# Reshaping a nanobody against a RecA-dependent nuclease

Our target was the recombination enhancement protein, a RecA-dependent nuclease from an unclassified Caudoviricetes phage, or possibly one domain of it.

Target sequence: MSIDYSTFAFPKGSPKIKKKVQIKNKTNKLAYKEKKRESILTDNMERCYICGSKKCDIHEIFGGCRRQKSIEHKLVIPVCRHDHSNIRNFENWLHKTAQKKFEETHTREEFIKEFGKSFI

The binder was a 113-residue nanobody, starting as: DVQLVESGGGLVQPGGSLRLSCAASESISSDDDMAWYRQGPGEQRELVAVISSDGLAAYADSVKGRFTISRDNAKNMVYLLMSNLRPEDTAVYYCNRTGYGPWGQGTQVTVSS

The two are predicted to dock like this:
Amino acid sequence: MSIDYSTFAFPKGSPKIKKKVQIKNKTNKLAYKEKKRESILTDNMERCYICGSKKCDIHEIFGGCRRQKSIEHKLVIPVCRHDHSNIRNFENWLHKTAQKKFEETHTREEFIKEFGKSFI
Amino acid sequence: DVQLVESGGGLVQPGGSLRLSCAASESISSDDDMAWYRQGPGEQRELVAVISSDGLAAYADSVKGRFTISRDNAKNMVYLLMSNLRPEDTAVYYCNRTGYGPWGQGTQVTVSS
Repeated sequence: MSIDYSTFAFPKGSPKIKKKVQIKNKTNKLAYKEKKRESILTDNMERCYICGSKKCDIHEIFGGCRRQKSIEHKLVIPVCRHDHSNIRNFENWLHKTAQKKFEETHTREEFIKEFGKSFI
Repeated sequence: DVQLVESGGGLVQPGGSLRLSCAASESISSDDDMAWYRQGPGEQRELVAVISSDGLAAYADSVKGRFTISRDNAKNMVYLLMSNLRPEDTAVYYCNRTGYGPWGQGTQVTVSS
């Protein structure tokens, strides 16, 4: 068997092995996208959280090294391009809003463990 | 549900001032953040200013230094003091609790020479 280093992207492996790896990677991307579609801050992911317009991207409330934690806990909002260009001016407010919502079902201590500090 | 009614708009010359008011039908919760939004002709609605429950304010770049948001929880009121108004501030202004929700009728501000 050649090594079509499929096993993990190394020498060549069989086409069947490469296909399986590709399928798994696609499944992970789909699950990631589906997780980003939900928010504890709004039930409407089709309209901008700020202005209600269509054609939004998904904004993670806590960025940087905490971006995955924002996605995991559904602390995301849909934001149109216009409002996204202004969103840095409102980051402190968004951080407090997200923390308040998280703490409806978690403790302050749990929030600090996940996000590093309290914004309230 | 709290009903929010905006007022105080009007026609004003460039450089002028207006104070918008937002009256709530019920007490504003001490946990509620309040905001002013605006929608100009042919524009999308945008967040202009927000005031947290503890009184800290944040503003869009386009209005920093000219607009001041404030709240009076005893009177169930939120205000937007607008100074040094410009034609691009022409819009319908809306008050709301922060987050997505139903919108009132708003109050029209027109800045024209």

Numbering ran sequentially along each chain, not by an antibody scheme. Every structure here was predicted, and every verdict on binding was computed from those models rather than measured.

The target's site combined a helical surface, including H82, F90, N92, W93, K96 and K100, with a loop bearing Y49, I50 and C51. At the outset, the nanobody's framework met I50 through Y37 and L47, while its CDR loops gathered around F90, W93 and K96. Each mutant was compared with the parent sequence, meaning the best design at that point.

## D33E and D54M

In the binder, D33 of CDR1 hydrogen-bonded to target W93, and D54 of CDR2 grazed target K96. Changing them to glutamate and methionine was predicted to weaken binding. E33 lay against W93 without the hydrogen bond, and M54 rested on target K100. The lost bond may have mattered, though neither change was tested alone.

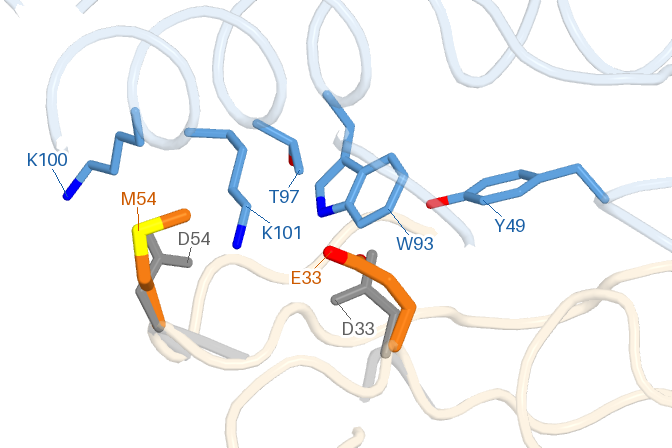
D33E and D54M near target Y49, W93, T97, K100 and K101, with the old binder overlaid on the new pose, old side chains gray, new ones orange and target residues blue. Dashes in these pictures mark polar contacts in a single prediction; the discussion ignores those that don't recur across predictions.

## G99S

In CDR3, G99 only brushed target Y49. With serine there, computed binding went up, and G99S entered the parent sequence. The contact stayed marginal, so it offered no explanation; perhaps serine made the loop less flexible.

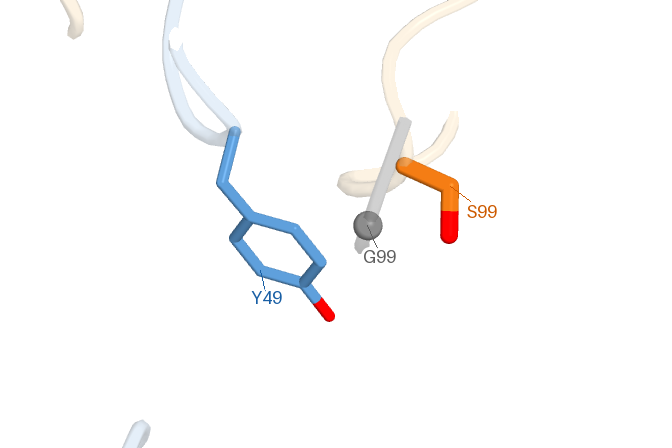
G99S beside target Y49.

## S53E and T98Q

Binder S53 just reached target K100, while T98 leaned on target W93. This pair of changes was computed to be unfavorable. E53 formed a salt bridge with K100 and Q98 stayed against W93, but binder E46 lost its hydrogen bond to target H82. The new charge pair apparently could not cover the costs.

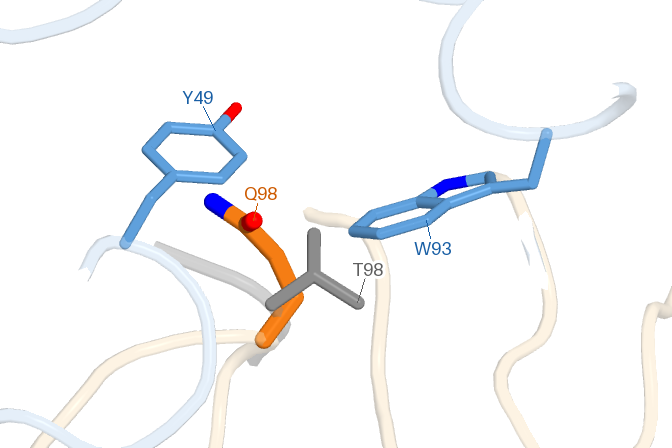
T98Q beside target Y49 and W93.

## Y100H

Y100, in CDR3, had no consistent target contact at this stage. Histidine left computed binding about the same and was not kept. It did settle against target Y49 and hydrogen-bond to its backbone, which may merely have replaced interactions with water.

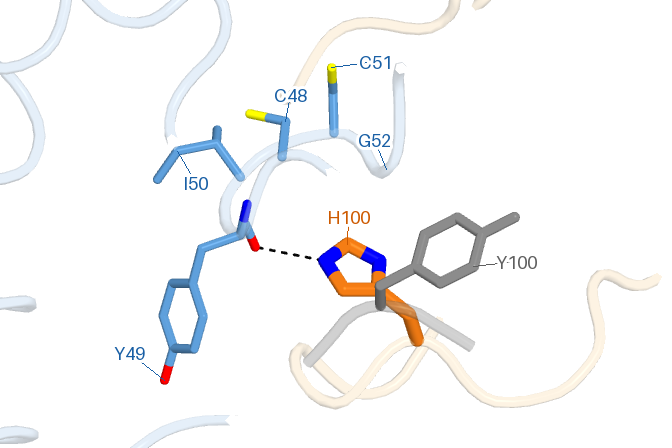
Y100H along the target loop from C48 to G52.

## V50L

Binder V50, in CDR2, sat against the target's aromatic F90 and W93. The leucine mutant was predicted to bind more weakly. It touched both rings, but the pose shifted. Despite new contacts elsewhere, binder D33 lost its hydrogen bond to W93, and D54 lost a salt bridge to target K96. The extra bulk probably nudged the partners out of register.

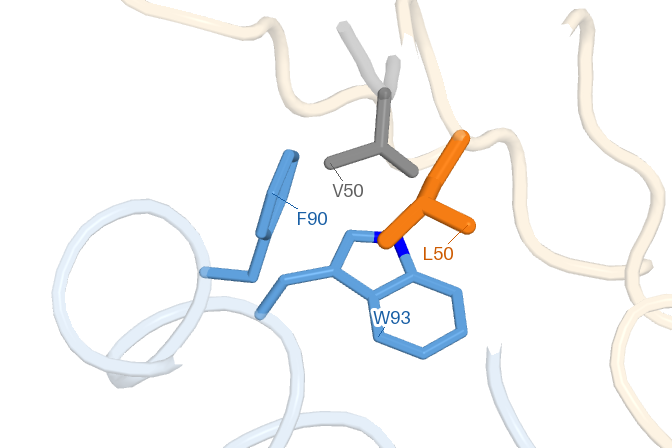
V50L beside target F90 and W93.

## L56Y

Farther along CDR2, L56 contacted target N92 and K96. Tyrosine was predicted to stabilize the complex and was carried forward. Y56 kept both neighbors and added target W93. Its broad ring plausibly covered this surface better, outweighing the polar links that binder E46, D54 and D61 lost.

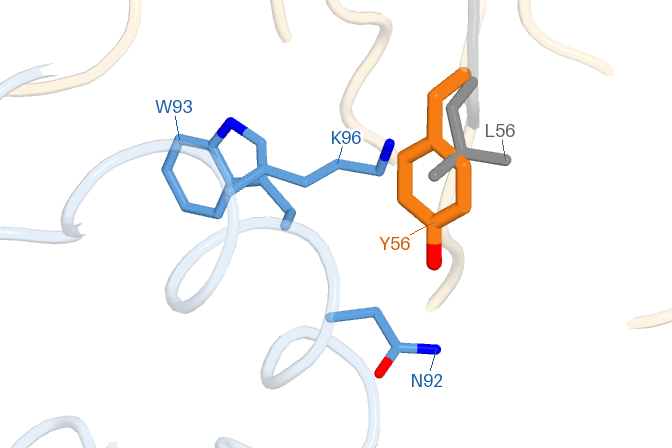
L56Y among target N92, W93 and K96.

## Y100N

In the updated parent sequence, Y100 hydrogen-bonded to target T42 and lay against target Y49. Asparagine made no appreciable difference to predicted binding, so tyrosine stayed. N100 merely skimmed target N44, suggesting that the tyrosine's contacts had contributed little.

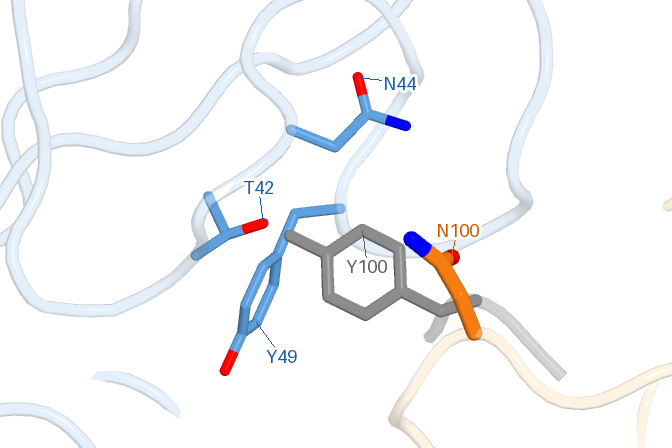
Y100N near target T42, N44 and Y49.

## D54E and Y56Q

Binder D54 now lacked a regular partner, while Y56 spanned target N92, W93 and K96. Computed binding went down when both were changed. E54 made a salt bridge to target K100, and Q56 hydrogen-bonded to K96. These polar links seemed a poor trade for the ring's packing, although the two effects were not separated.

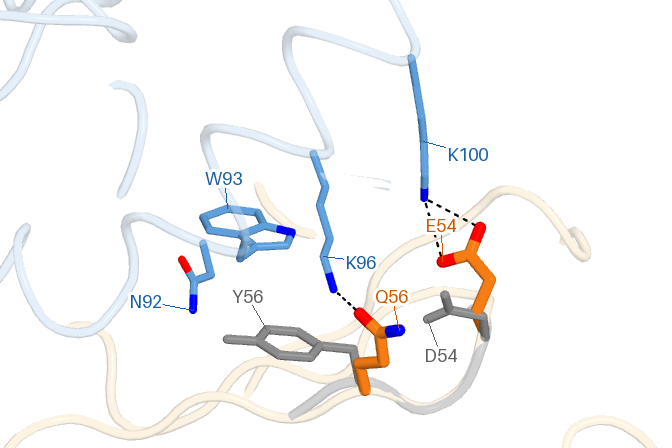
Y56Q and D54E near target N92, W93, K96 and K100.

## D33Y and V50M

Here the changes fell on binder D33, hydrogen-bonded to target W93, and V50, nestled against target F90 and W93. The mutant was predicted to bind far more weakly. Y33 touched W93 without that bond, and M50 met both rings, but binder Y56 and T98 came away from W93. The larger side chains probably crowded out their neighbors.

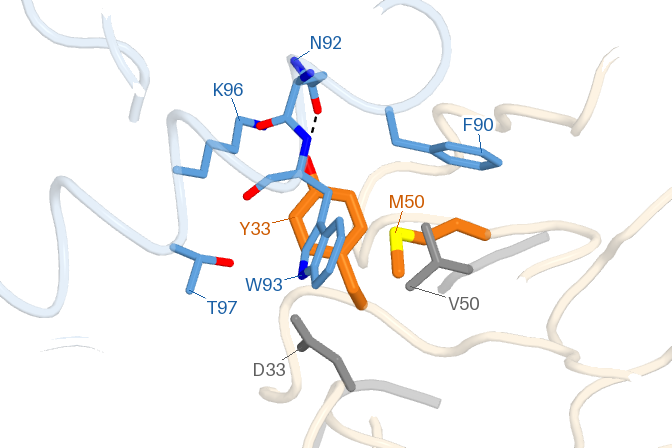
D33Y and V50M near target F90, N92, W93, K96 and T97.

## A58L

The methyl group of A58, in CDR2, rested on target F90. Leucine was predicted to destabilize the complex severely. It reached target F90, N92 and W93, while binder Y56 lost contact with N92. There was likely too little room for so large a side chain.

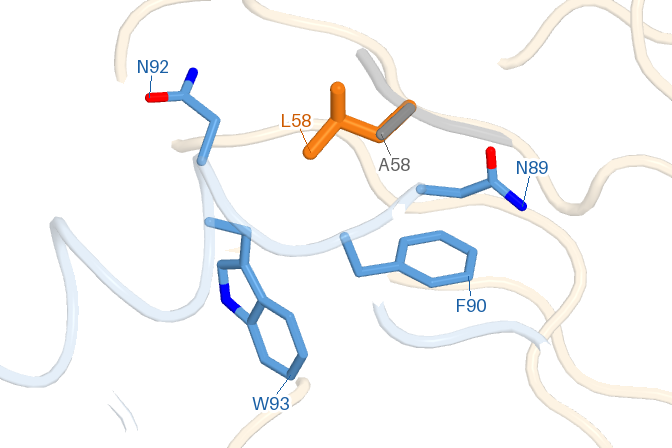
A58L near target N89, F90, N92 and W93, with the old binder overlaid on the new pose.

## A58V

The same alanine against target F90 next became valine. This was computed to be unfavorable, though less so than leucine. V58 touched target F90 and W93, and binder Y56 gained a hydrogen bond to target N92. Those contacts did not explain the decline, but a penalty that grew with size suggested crowding.

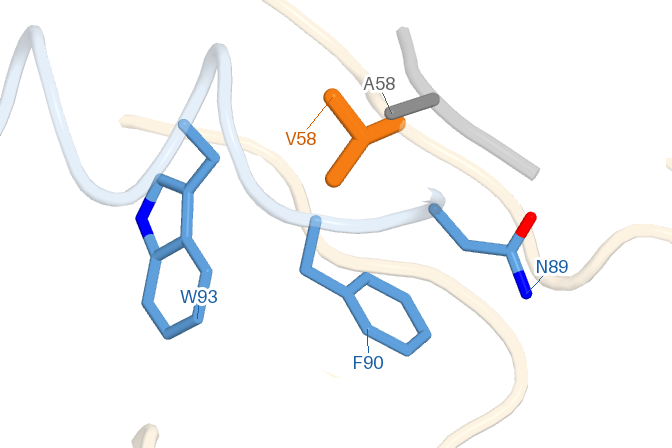
A58V near target N89, F90 and W93.

## S53G

S53, in CDR2, made only glancing contact with target K100. Removing its side chain was computed to be roughly neutral, and serine remained. G53 had no lasting contact. Elsewhere, binder Y56 bonded to target N92 and A60 met target F90, while Y37 lost its bond to the backbone of target I50. These shifts may have canceled out.

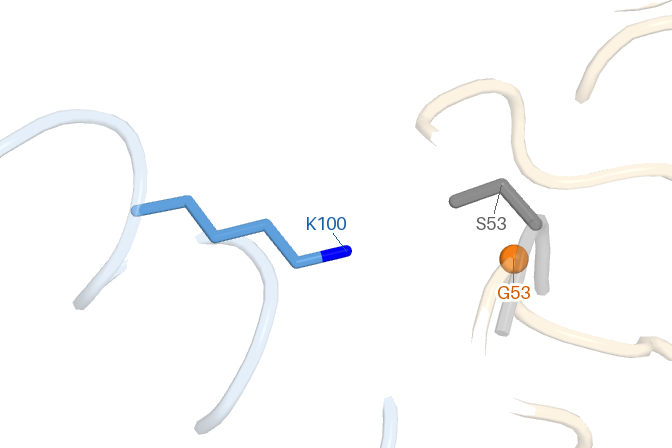
S53G near target K100.

## Y56H and S99V

Binder Y56 covered target N92, W93 and K96, while S99 lightly touched target Y49 and I50. Together, histidine and valine were predicted to weaken binding. H56 hydrogen-bonded to K96, V99 pressed against Y49, and binder D33, S53 and D54 gained polar links to the target's lysines. Losing the tyrosine's packing was again a plausible cause, but valine could have contributed.

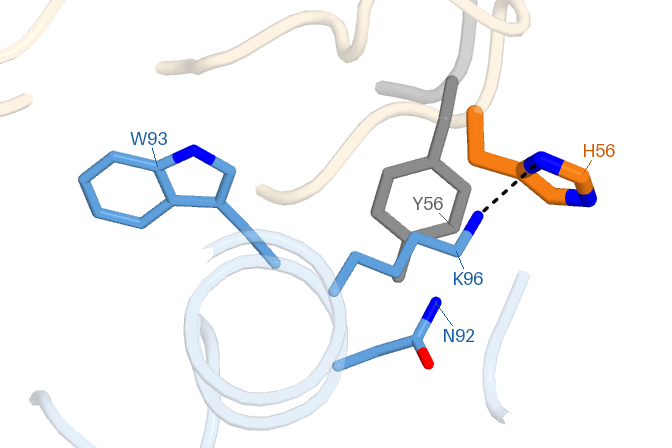
Y56H among target N92, W93 and K96.

## Y100S

Binder Y100, bonded to target T42 and resting on target Y49, was shortened to serine. Computed binding held about level, and the parent sequence stood. S100 made no persistent contact, so this position again appeared to contribute little.

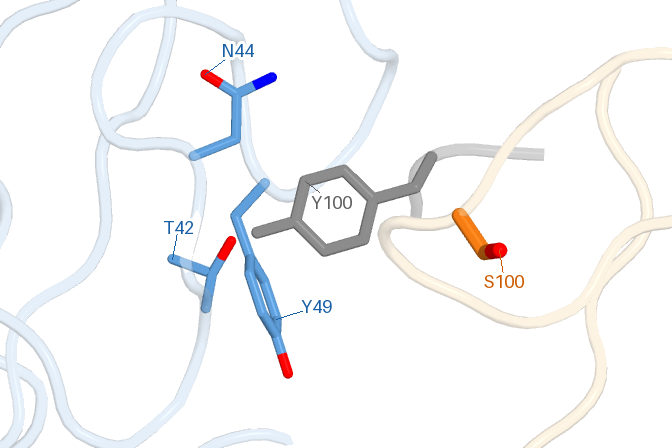
Y100S near target T42, N44 and Y49.

## D32G and T98I

D32, in CDR1, had no stable contact, and T98, in CDR3, lay against target W93. The double change was predicted to strengthen binding, and both parts were kept. G32 likewise stayed clear of the target, whereas I98 bridged target Y49 and W93. Binder Y37 and Y100 also reached target C51, and E46 met target H82. A hydrophobic side chain plausibly suited the space between the rings, but glycine might have helped by letting CDR1 adjust.

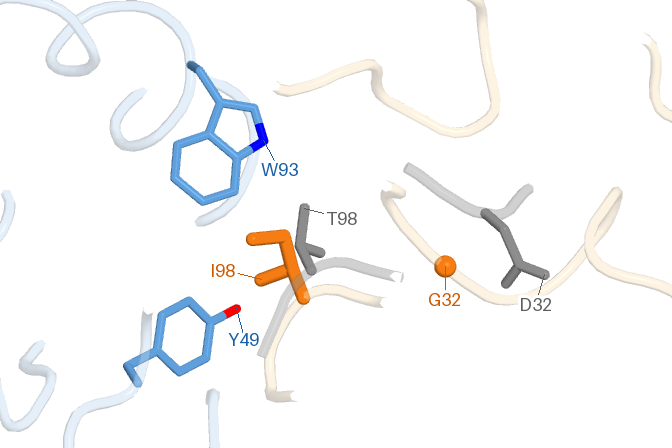
T98I and D32G with target Y49 and W93.

## Y56L and I98T

Binder Y56 lay across target N92, W93 and K96, and I98 joined target Y49 and W93. When both reverted to their starting residues, computed binding went down sharply. L56 retained only K96 and T98 only W93, while binder Y100 and W103 lost target C51. This suggested that the pair mattered, without showing how much each contributed.

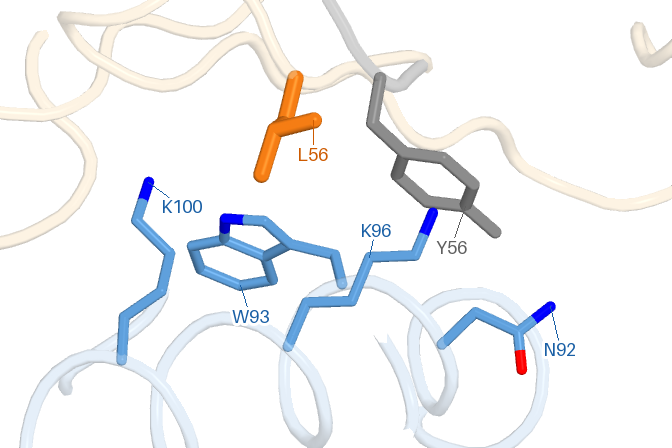
Y56L near target N92, W93, K96 and K100.

## D32G, L56Y, T98I and G99S together

The best design carried these four changes: DVQLVESGGGLVQPGGSLRLSCAASESISSDGDMAWYRQGPGEQRELVAVISSDGYAAYADSVKGRFTISRDNAKNMVYLLMSNLRPEDTAVYYCNRISYGPWGQGTQVTVSS

It was predicted to bind far more tightly than the starting nanobody, and its interface was modeled with confidence.

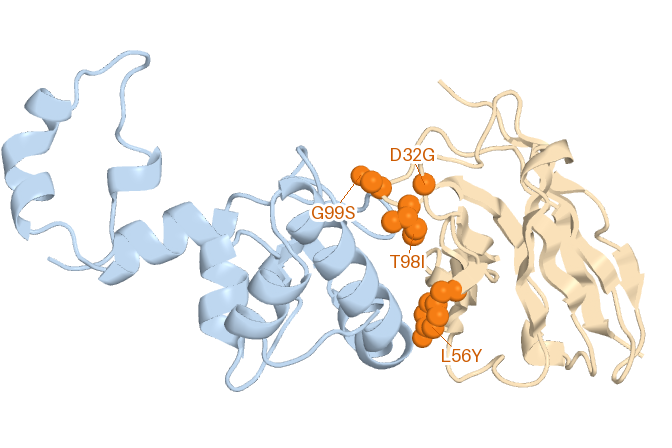
The whole final complex, with the target pale blue, the binder pale orange and side chains that differed from the start as orange spheres.

## What this target wanted

The predictions favored a close fit around target F90 and W93, extending to Y49. On the binder, that meant a broad aromatic tyrosine at 56, a compact valine at 50 and a small alanine at 58. They also favored serine over glycine at 99, and hydrophobic isoleucine at 98, at least alongside G32. Binder D33 supplied a hydrogen bond to W93 that seemed worth preserving, though it was never changed alone. Framework Y37, L47 and W103 covered the target's I50 and C51 patch but went untested.

The predictions disfavored extra bulk at binder positions 50 and 58, and every mutant that gave up Y56. Position 100 tolerated varied side chains, and 53 tolerated glycine. New salt bridges to the target's lysines did not rescue the mutants that gained them, so the models favored securing the fit around the aromatic rings first.